Shaping a minibinder for a DUF3013 family protein

This site on a DUF3013 family protein from Globicatella mixes acidic side chains, aromatic rings and exposed backbone groups. A binder has to cover the oily parts while offering new partners to the polar groups it takes away from water.

Target sequence: MQQHNLLTYQHYLLEELYFHCEWQLSWQEDWHCIELVLQFEFENNNDIQLNLDQADETVLYECKVLFVDPQAAHFYTPNVIQRFVVDKTKGIPTGEVTAIFKYLKHKTSQAQAEWYDFIHDDSIDHFEITWQEQDYQIIKERLVQTNQYNQQALFLPIVD

Starting binder, 75 residues: MRKLTDEEWVRLIERRIRERYGSRARLIRVELGERVSGRRLAEAEVETPEGVYVVIYKSSPDGTLASGRLPLSLR

Backbone model:
């Protein structure tokens, strides 16, 4: 099951890699889409305050990664930083999923430091979390070069 | 140099999102923070042809408009 089911393997990776942010992983059945939500709480600096109803002392930020069936209807949700096409007959290599989640672990572990720099550096006027393809490719290439890129395909949990 | 009104700051944010996301970007939601030590944060939800994004902006350090960034017609 785990070796063939993309959702199960993703859940395993989220727990194994010990992400430094909250996350929610869900199957959007009507859209054949796996949604990963990454949730951050950033400290409210005494010099700067964002007045949100639910977060007087913190700033809440959310971004998403999708794994989509290219033949299904488009799933609309705000702040998607990357989409991966998973053909229902070809799947996606286990090594690719591993590389994606290792990149996300690295990216999300840097978020607090990037927020700190944003708050304290006057030359930085905006903050957002984005997908940086070059950084991802470095991680992926390391897996390939060390013979850790597993070619076995994983599939979306589509049922008739 | 003077402090920006909320409306002036929202217009600056709208300009910045079009610079960042393209001329078809539209600000669909903004929440403005309180001013602390002359600075404030804004959370912007931006609609583009590629999707909806969330970006956080901050004002200048003293909460005023840097000269040359706001068109003269807004003064």
């Amino acid at each position: 099951m785990q070796q063939h089911n993309l959702l199960t393997y993703q859940h395993y990776l989220l727990e194994e890699l010990y992400f430094h942010c909250e996350w929610q992983l869900s199957w959007q059945e009507d859209w054949h889409c796996i949604e990963l939500v990454l949730q951050f709480e950033f400290e409210n600096n005494n010099d700067i305050q964002l007045n949100l109803d639910q977060a007087d002392e913190t700033v809440l930020y959310e971004c998403k990664v999708l794994f989509v069936d290219p033949q299904a209807a488009h799933f609309y949700t705000p702040n998607v930083i990357q989409r991966f096409v998973v053909d229902k007959t070809k799947g996606i290599p286990t090594g690719e999923v591993t590389a994606i989640f290792k990149y996300l672990k690295h990216k999300t572990s840097q978020a607090q430091a990037e927020w700190y720099d944003f708050i304290h550096d006057d030359s930085i006027d905006h903050f957002e979390i984005t997908w940086q393809e070059q950084d991802y490719q470095i991680i992926k290439e390391r897996l390939v070069q060390t013979n850790q890129y597993n070619q076995q395909a994983l599939f979306l949990p589509i049922v008739d | 140099m003077r402090k920006l009104t909320d409306e002036e700051w929202v217009r600056l944010i709208e300009r910045r999102i079009r610079e960042r996301y393209g001329s078809r970007a539209r600000l669909i939601r903004v929440e403005l923070g309180e001013r602390v030590s002359g600075r404030r944060l804004a959370e912007a939800e931006v609609e583009t042809p590629e999707g909806v994004y969330v970006v956080i902006y901050k004002s200048s350090p003293d909460g005023t408009l840097a000269s040359g960034r706001l068109p003269l017609s807004l003064r």

All structures and outcomes here are predictions from a structural model, plausible but never checked by experiment. The starting binder lays its third strand against the target, with further contacts from its first helix, other strands and loops. Each step edits the working design, meaning the best binder so far.

1. Q: What does V52T, in the binder's third strand, do? A: Predicted binding stays about the same, and valine remains. Either residue rests against target P78 and forms a backbone hydrogen bond with target N79, probably because the two have similar branched shapes. Binder R39 and P61 lose their respective contacts with target I119 and D122, at no evident cost.

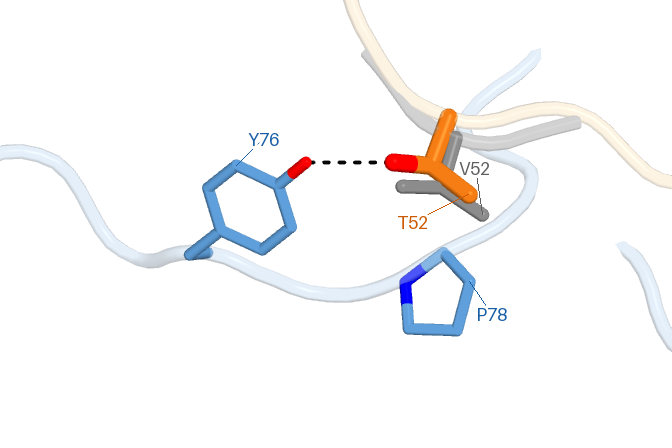
V52T beside target Y76 and P78, with the old side chain gray, the new one orange and target residues blue. Each close-up shows one of several predicted models, with close polar atoms joined by dashes; the text counts only contacts that most of the models share.

2. Q: How does the loop edit T64S fare? A: It is predicted to improve binding and enters the working design. Neither threonine nor serine, which is one methyl group smaller, keeps a lasting contact with the target. Elsewhere, binder K58 stops packing against target D125. The contacts do not explain the gain.

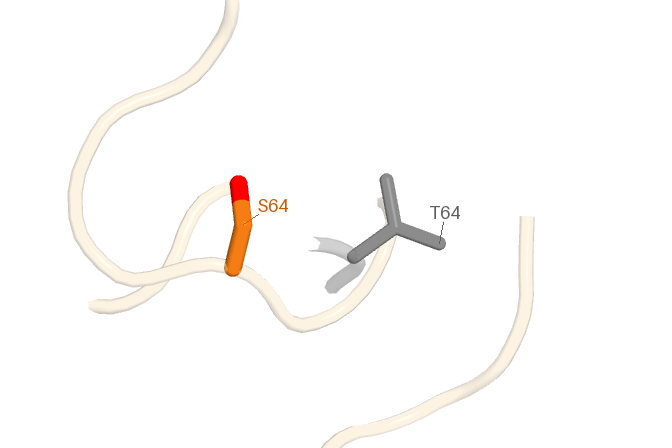
T64S, with no target residue near enough to draw.

3. Q: What follows from R69E, a charge reversal in a loop? A: The variant is predicted to bind far worse and is dropped. Binder R69 has no stable target contact, yet with glutamate there the binder cannot be placed reliably. Repulsion from this acidic site is one possible cause, though no lost contact accounts for the result.

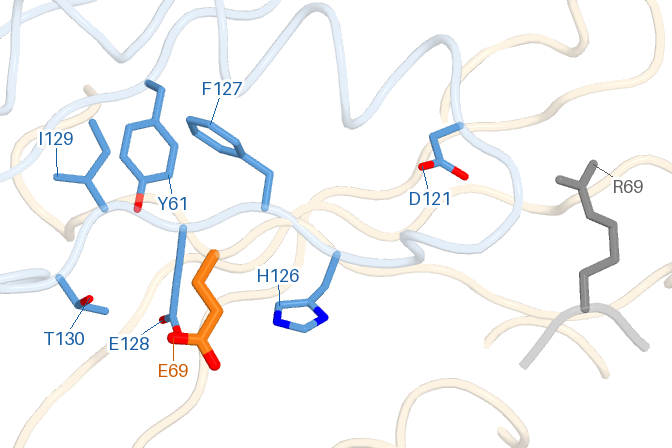
R69E laid onto the earlier design's pose, with target residues including D121, H126 and E128.

4. Q: What happens with R16H+Y21L, both in the first helix? A: The pair is predicted to impair binding severely, so neither edit is kept. Beforehand, binder R16 forms a salt bridge with target D125, and binder Y21 hydrogen-bonds to target E128. Afterwards, the binder's position is uncertain. Histidine is shorter than arginine and mostly neutral, while leucine lacks a hydroxyl, so either edit or both could be responsible.

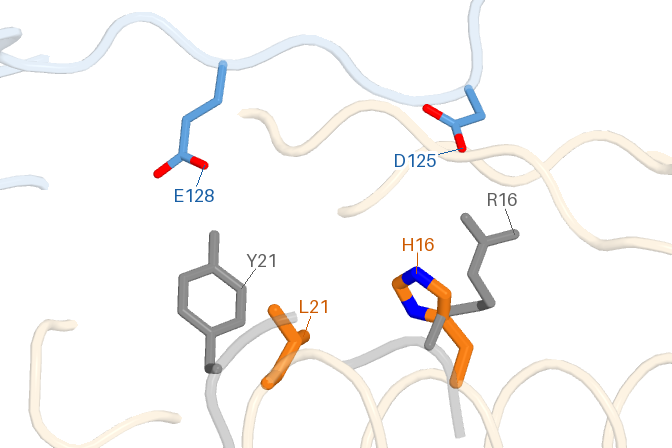
R16H+Y21L with target D125 and E128.

5. Q: How does R20E, in the same helix, affect the design? A: It is predicted to bind worse, and arginine stays. Binder R20 lies against target H126, hydrogen-bonds to it and forms a salt bridge with target E128. Glutamate keeps none of this, presumably because it faces a like charge. The binder also shifts: its L41 leaves target N44 and W115, and its V52 loses the backbone bond to target N79.

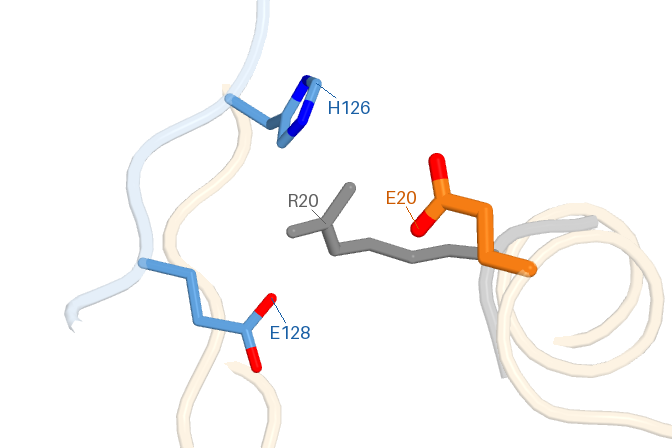
R20E with target H126 and E128.

6. Q: What is the effect of E34P, in a loop? A: This edit is predicted to improve binding and is carried forward. Binder E34 sits close to target E57, another negative charge, whereas proline packs against that residue. Relief of repulsion is a likely reason, and proline may also stiffen the loop. Binder S37 gains a hydrogen bond to target N46, and binder K58 again lies against target D125.

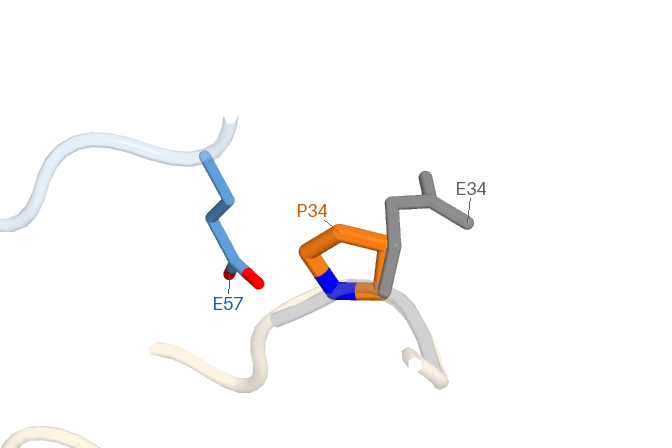
E34P beside target E57.

7. Q: What comes of R39H+K58F, in a loop and the third strand? A: Together they are predicted to impair binding greatly and are discarded. Binder R39 hydrogen-bonds to target N44 and touches target I119, while binder K58 bonds to the backbone of target F118, D121 and I124. The variant yields no dependable bound arrangement. Losing long, positive hydrogen-bond donors may be why, but this step cannot separate the edits.

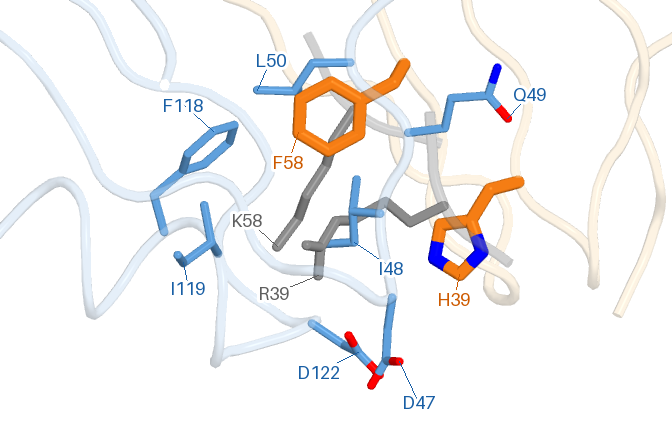
R39H+K58F with target residues including D47, F118, I119 and D122.

8. Q: What does R16E do in the first helix? A: The design is predicted to bind much worse, so arginine is retained. A negative residue replaces the salt-bridge partner of target D125, and the model no longer settles on a convincing complex. This suggests that positive charge matters here, which also fits the histidine variant in step 4.

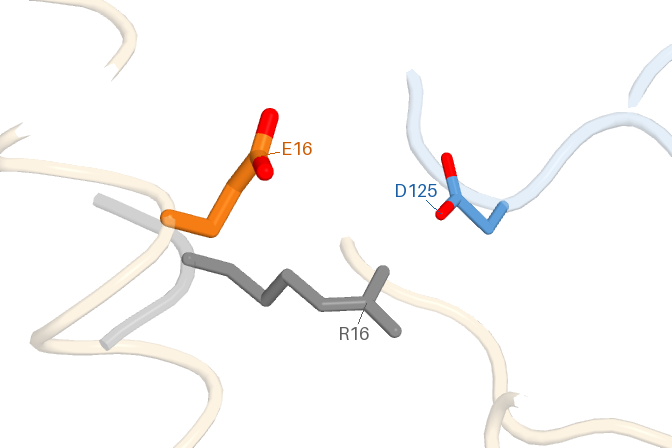
R16E with target D125.

9. Q: How does S37A, in a loop, compare? A: It makes little predicted difference to binding and is not adopted. Without the serine hydroxyl, the hydrogen bond to target N46 disappears, and alanine only grazes that residue. The bond seems to be worth little, perhaps because water serves equally well as a partner.

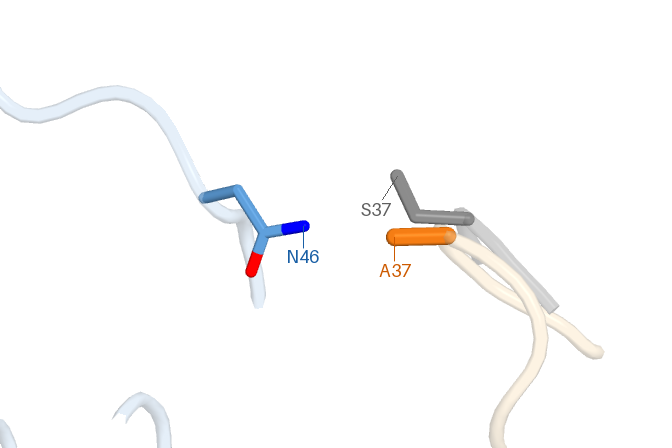
S37A beside target N46.

10. Q: What results from E43R+Y53K, in the second and third strands? A: The variant is predicted to bind better and becomes the working design. Binder E43 only brushes target L60, and binder Y53 hardly reaches target N79 and V80. Now arginine hydrogen-bonds to the backbone of target L60, and lysine to that of target V80. Long, positive donors plausibly suit these carbonyls, though neither edit can be credited alone. Packing against target E128 passes from binder R20 to binder Y21, and binder S37 loses its bond to target N46.

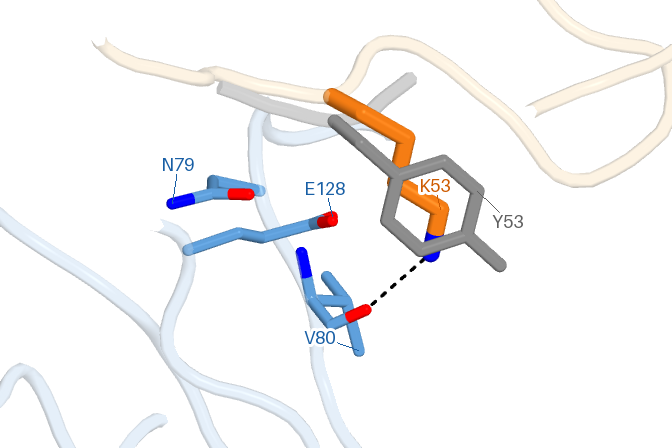
Y53K with target N79, V80 and E128.

11. Q: What does V52I do in the third strand? A: Binding is predicted to be essentially unchanged, so the working design stands. Isoleucine keeps valine's contact with target P78 and its backbone bond to target N79. The extra carbon finds no new partner.

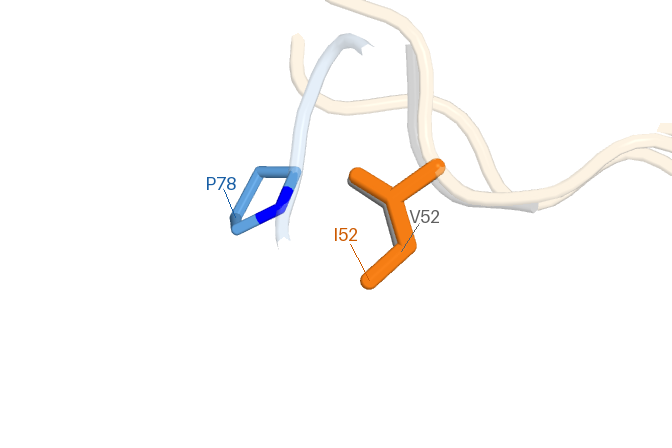
V52I beside target P78.

12. Q: How does the third-strand edit K58F fare by itself? A: It is predicted to impair binding sharply, and lysine stays. In the working design, lysine hydrogen-bonds to the backbone of target F118, I119, D121 and I124, where a helix gives way to a loop. Phenylalanine lies against target F118 and I119 and keeps the main-chain bond to target D125, but its ring cannot donate those other bonds, which probably explains the loss. Binder L41 also parts from target I119, and binder R43 from target L60. This edit may have been enough to cause the result in step 7.

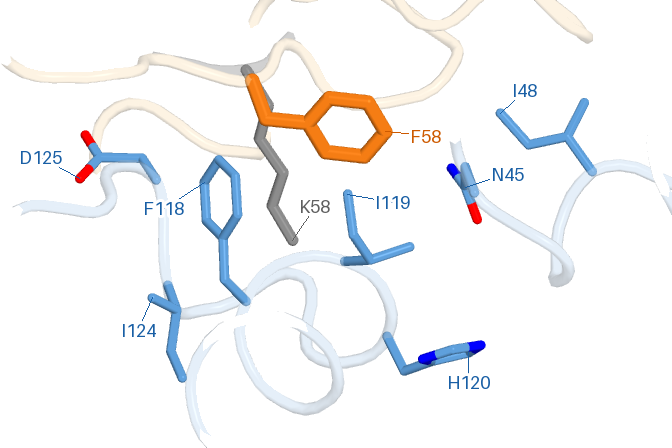
K58F among target residues including F118, I119, I124 and D125.

13. Q: What about R35Q+V52I, in a loop and the third strand? A: The pair leaves predicted binding about level and is not carried forward. Neither arginine nor glutamine at binder position 35 holds a target contact, and isoleucine again reproduces valine's contacts with target P78 and N79. Apparently not every positive charge on the binder matters.

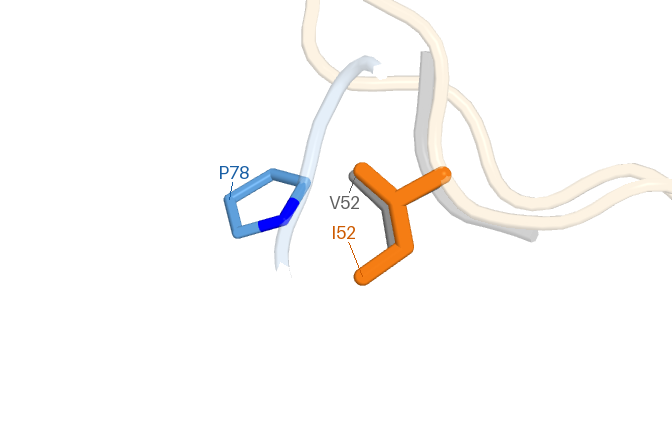
The V52I edit of this pair, beside target P78.

14. Q: What is the effect of V54I, further along the third strand? A: The variant is predicted to bind about as well, and valine is kept. Both residues nestle against target Y61 and N79 and make the same hydrogen bonds to them. Those bonds use the binder's backbone, which may be why a slightly larger side chain changes little.

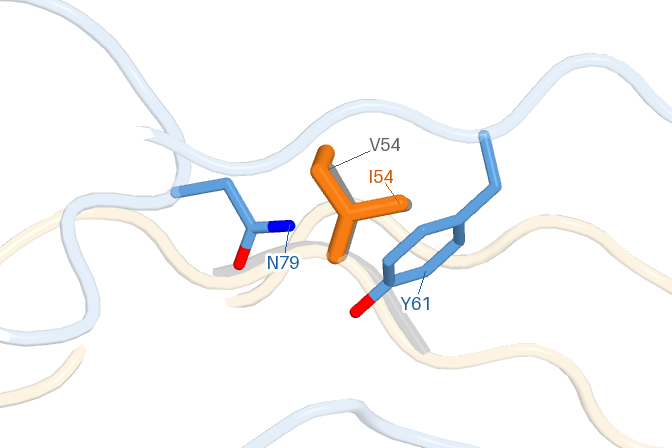
V54I with target Y61 and N79.

15. Q: How does the design respond to W9F, in the first helix? A: No appreciable change in binding is predicted, and tryptophan remains. Neither ring engages the target consistently, so the smaller aromatic residue presumably fills much the same role within the binder.

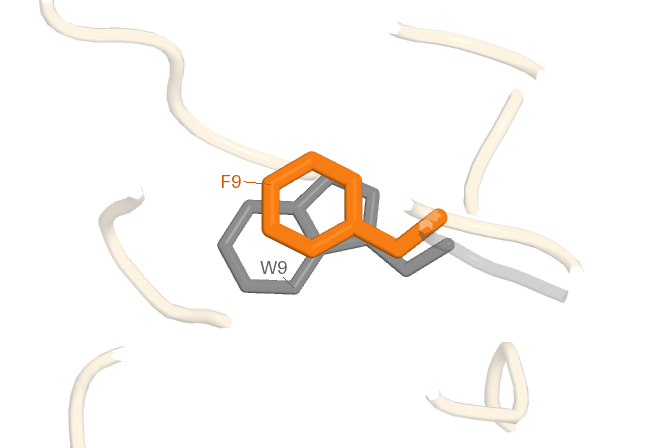
W9F, with no target residue within drawing range.

16. Q: What happens with V52T+K58P, both in the third strand? A: The variant is predicted to bind worse and is set aside. Threonine preserves the contacts with target P78 and N79. Proline still touches target F118 and D125, but with neither a side-chain amine nor a backbone NH, it loses all of lysine's hydrogen bonds. Binder R43 releases target L60, while binder S67 gains a backbone bond to target D122. Since V52T is neutral in step 1, K58P is the likelier cause, although it is not tested alone.

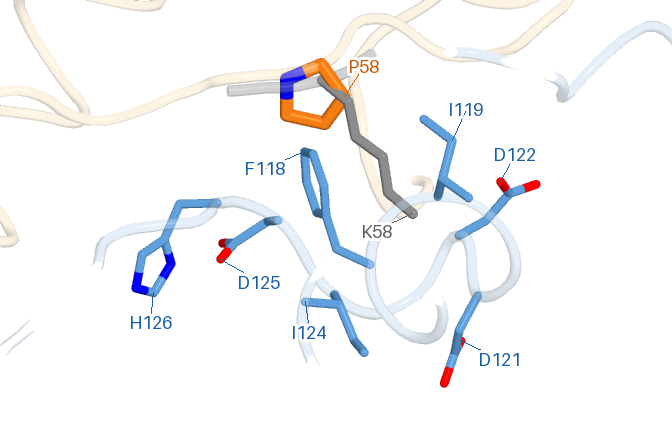
K58P among target residues including F118, D122 and D125.

17. Q: What does the loop edit G68S do? A: Predicted binding holds roughly steady, and glycine stays. Serine adds a small polar side chain, but neither residue maintains contact with the target.

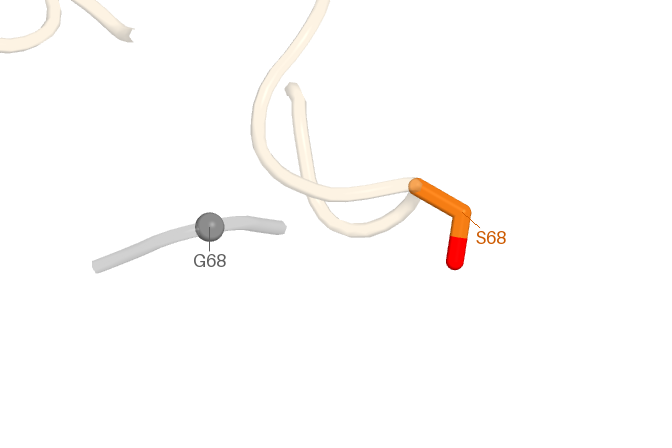
G68S, with the old binder laid onto the new pose and no target residue close enough to draw.

The best design overall is the one from step 10. It carries E34P+E43R+Y53K+T64S and is predicted to bind far better than the start, with a confidently modelled interface.

Final binder: MRKLTDEEWVRLIERRIRERYGSRARLIRVELGPRVSGRRLARAEVETPEGVKVVIYKSSPDGSLASGRLPLSLR

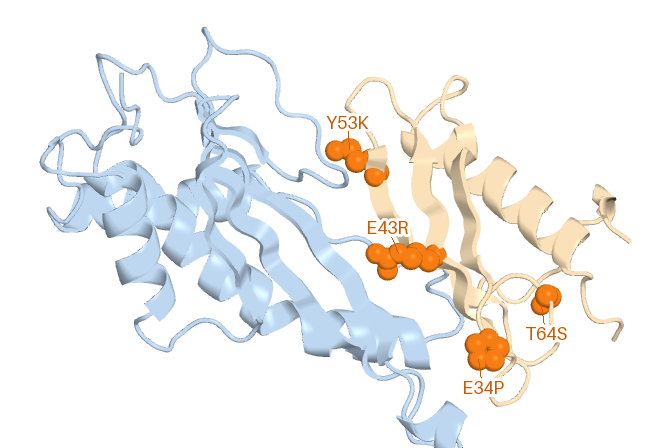
The whole final complex, with the target pale blue, the binder pale orange and side chains that differ from the start as orange spheres.

For this target, the predictions favor a strand held by backbone hydrogen bonds, from binder V52, I56 and K58 to target N79, F127 and D125 respectively. Aliphatic side chains cover the aromatic surface: binder V54 and I56 meet target Y61, and binder L41 and I56 meet target W115 and F118. Threonine or isoleucine at binder position 52, and isoleucine at 54, are tolerated without predicted gain.

Around that strand, the predictions favor long hydrogen-bond donors, mostly positive ones. Binder position 58 prefers lysine for the carbonyls at the end of the target helix, and positions 16 and 20 prefer arginine for target D125 and E128, with binder Y21 also bonding to the latter. Binder R43 and K53, favored as a pair, reach the backbone of target L60 and V80. Proline at binder position 34 and serine at 64 are also preferred, the latter for no visible reason. The predictions argue against glutamate at binder positions 16, 20, 34 and 69, and against replacing binder K58 with a side chain that cannot donate hydrogen bonds.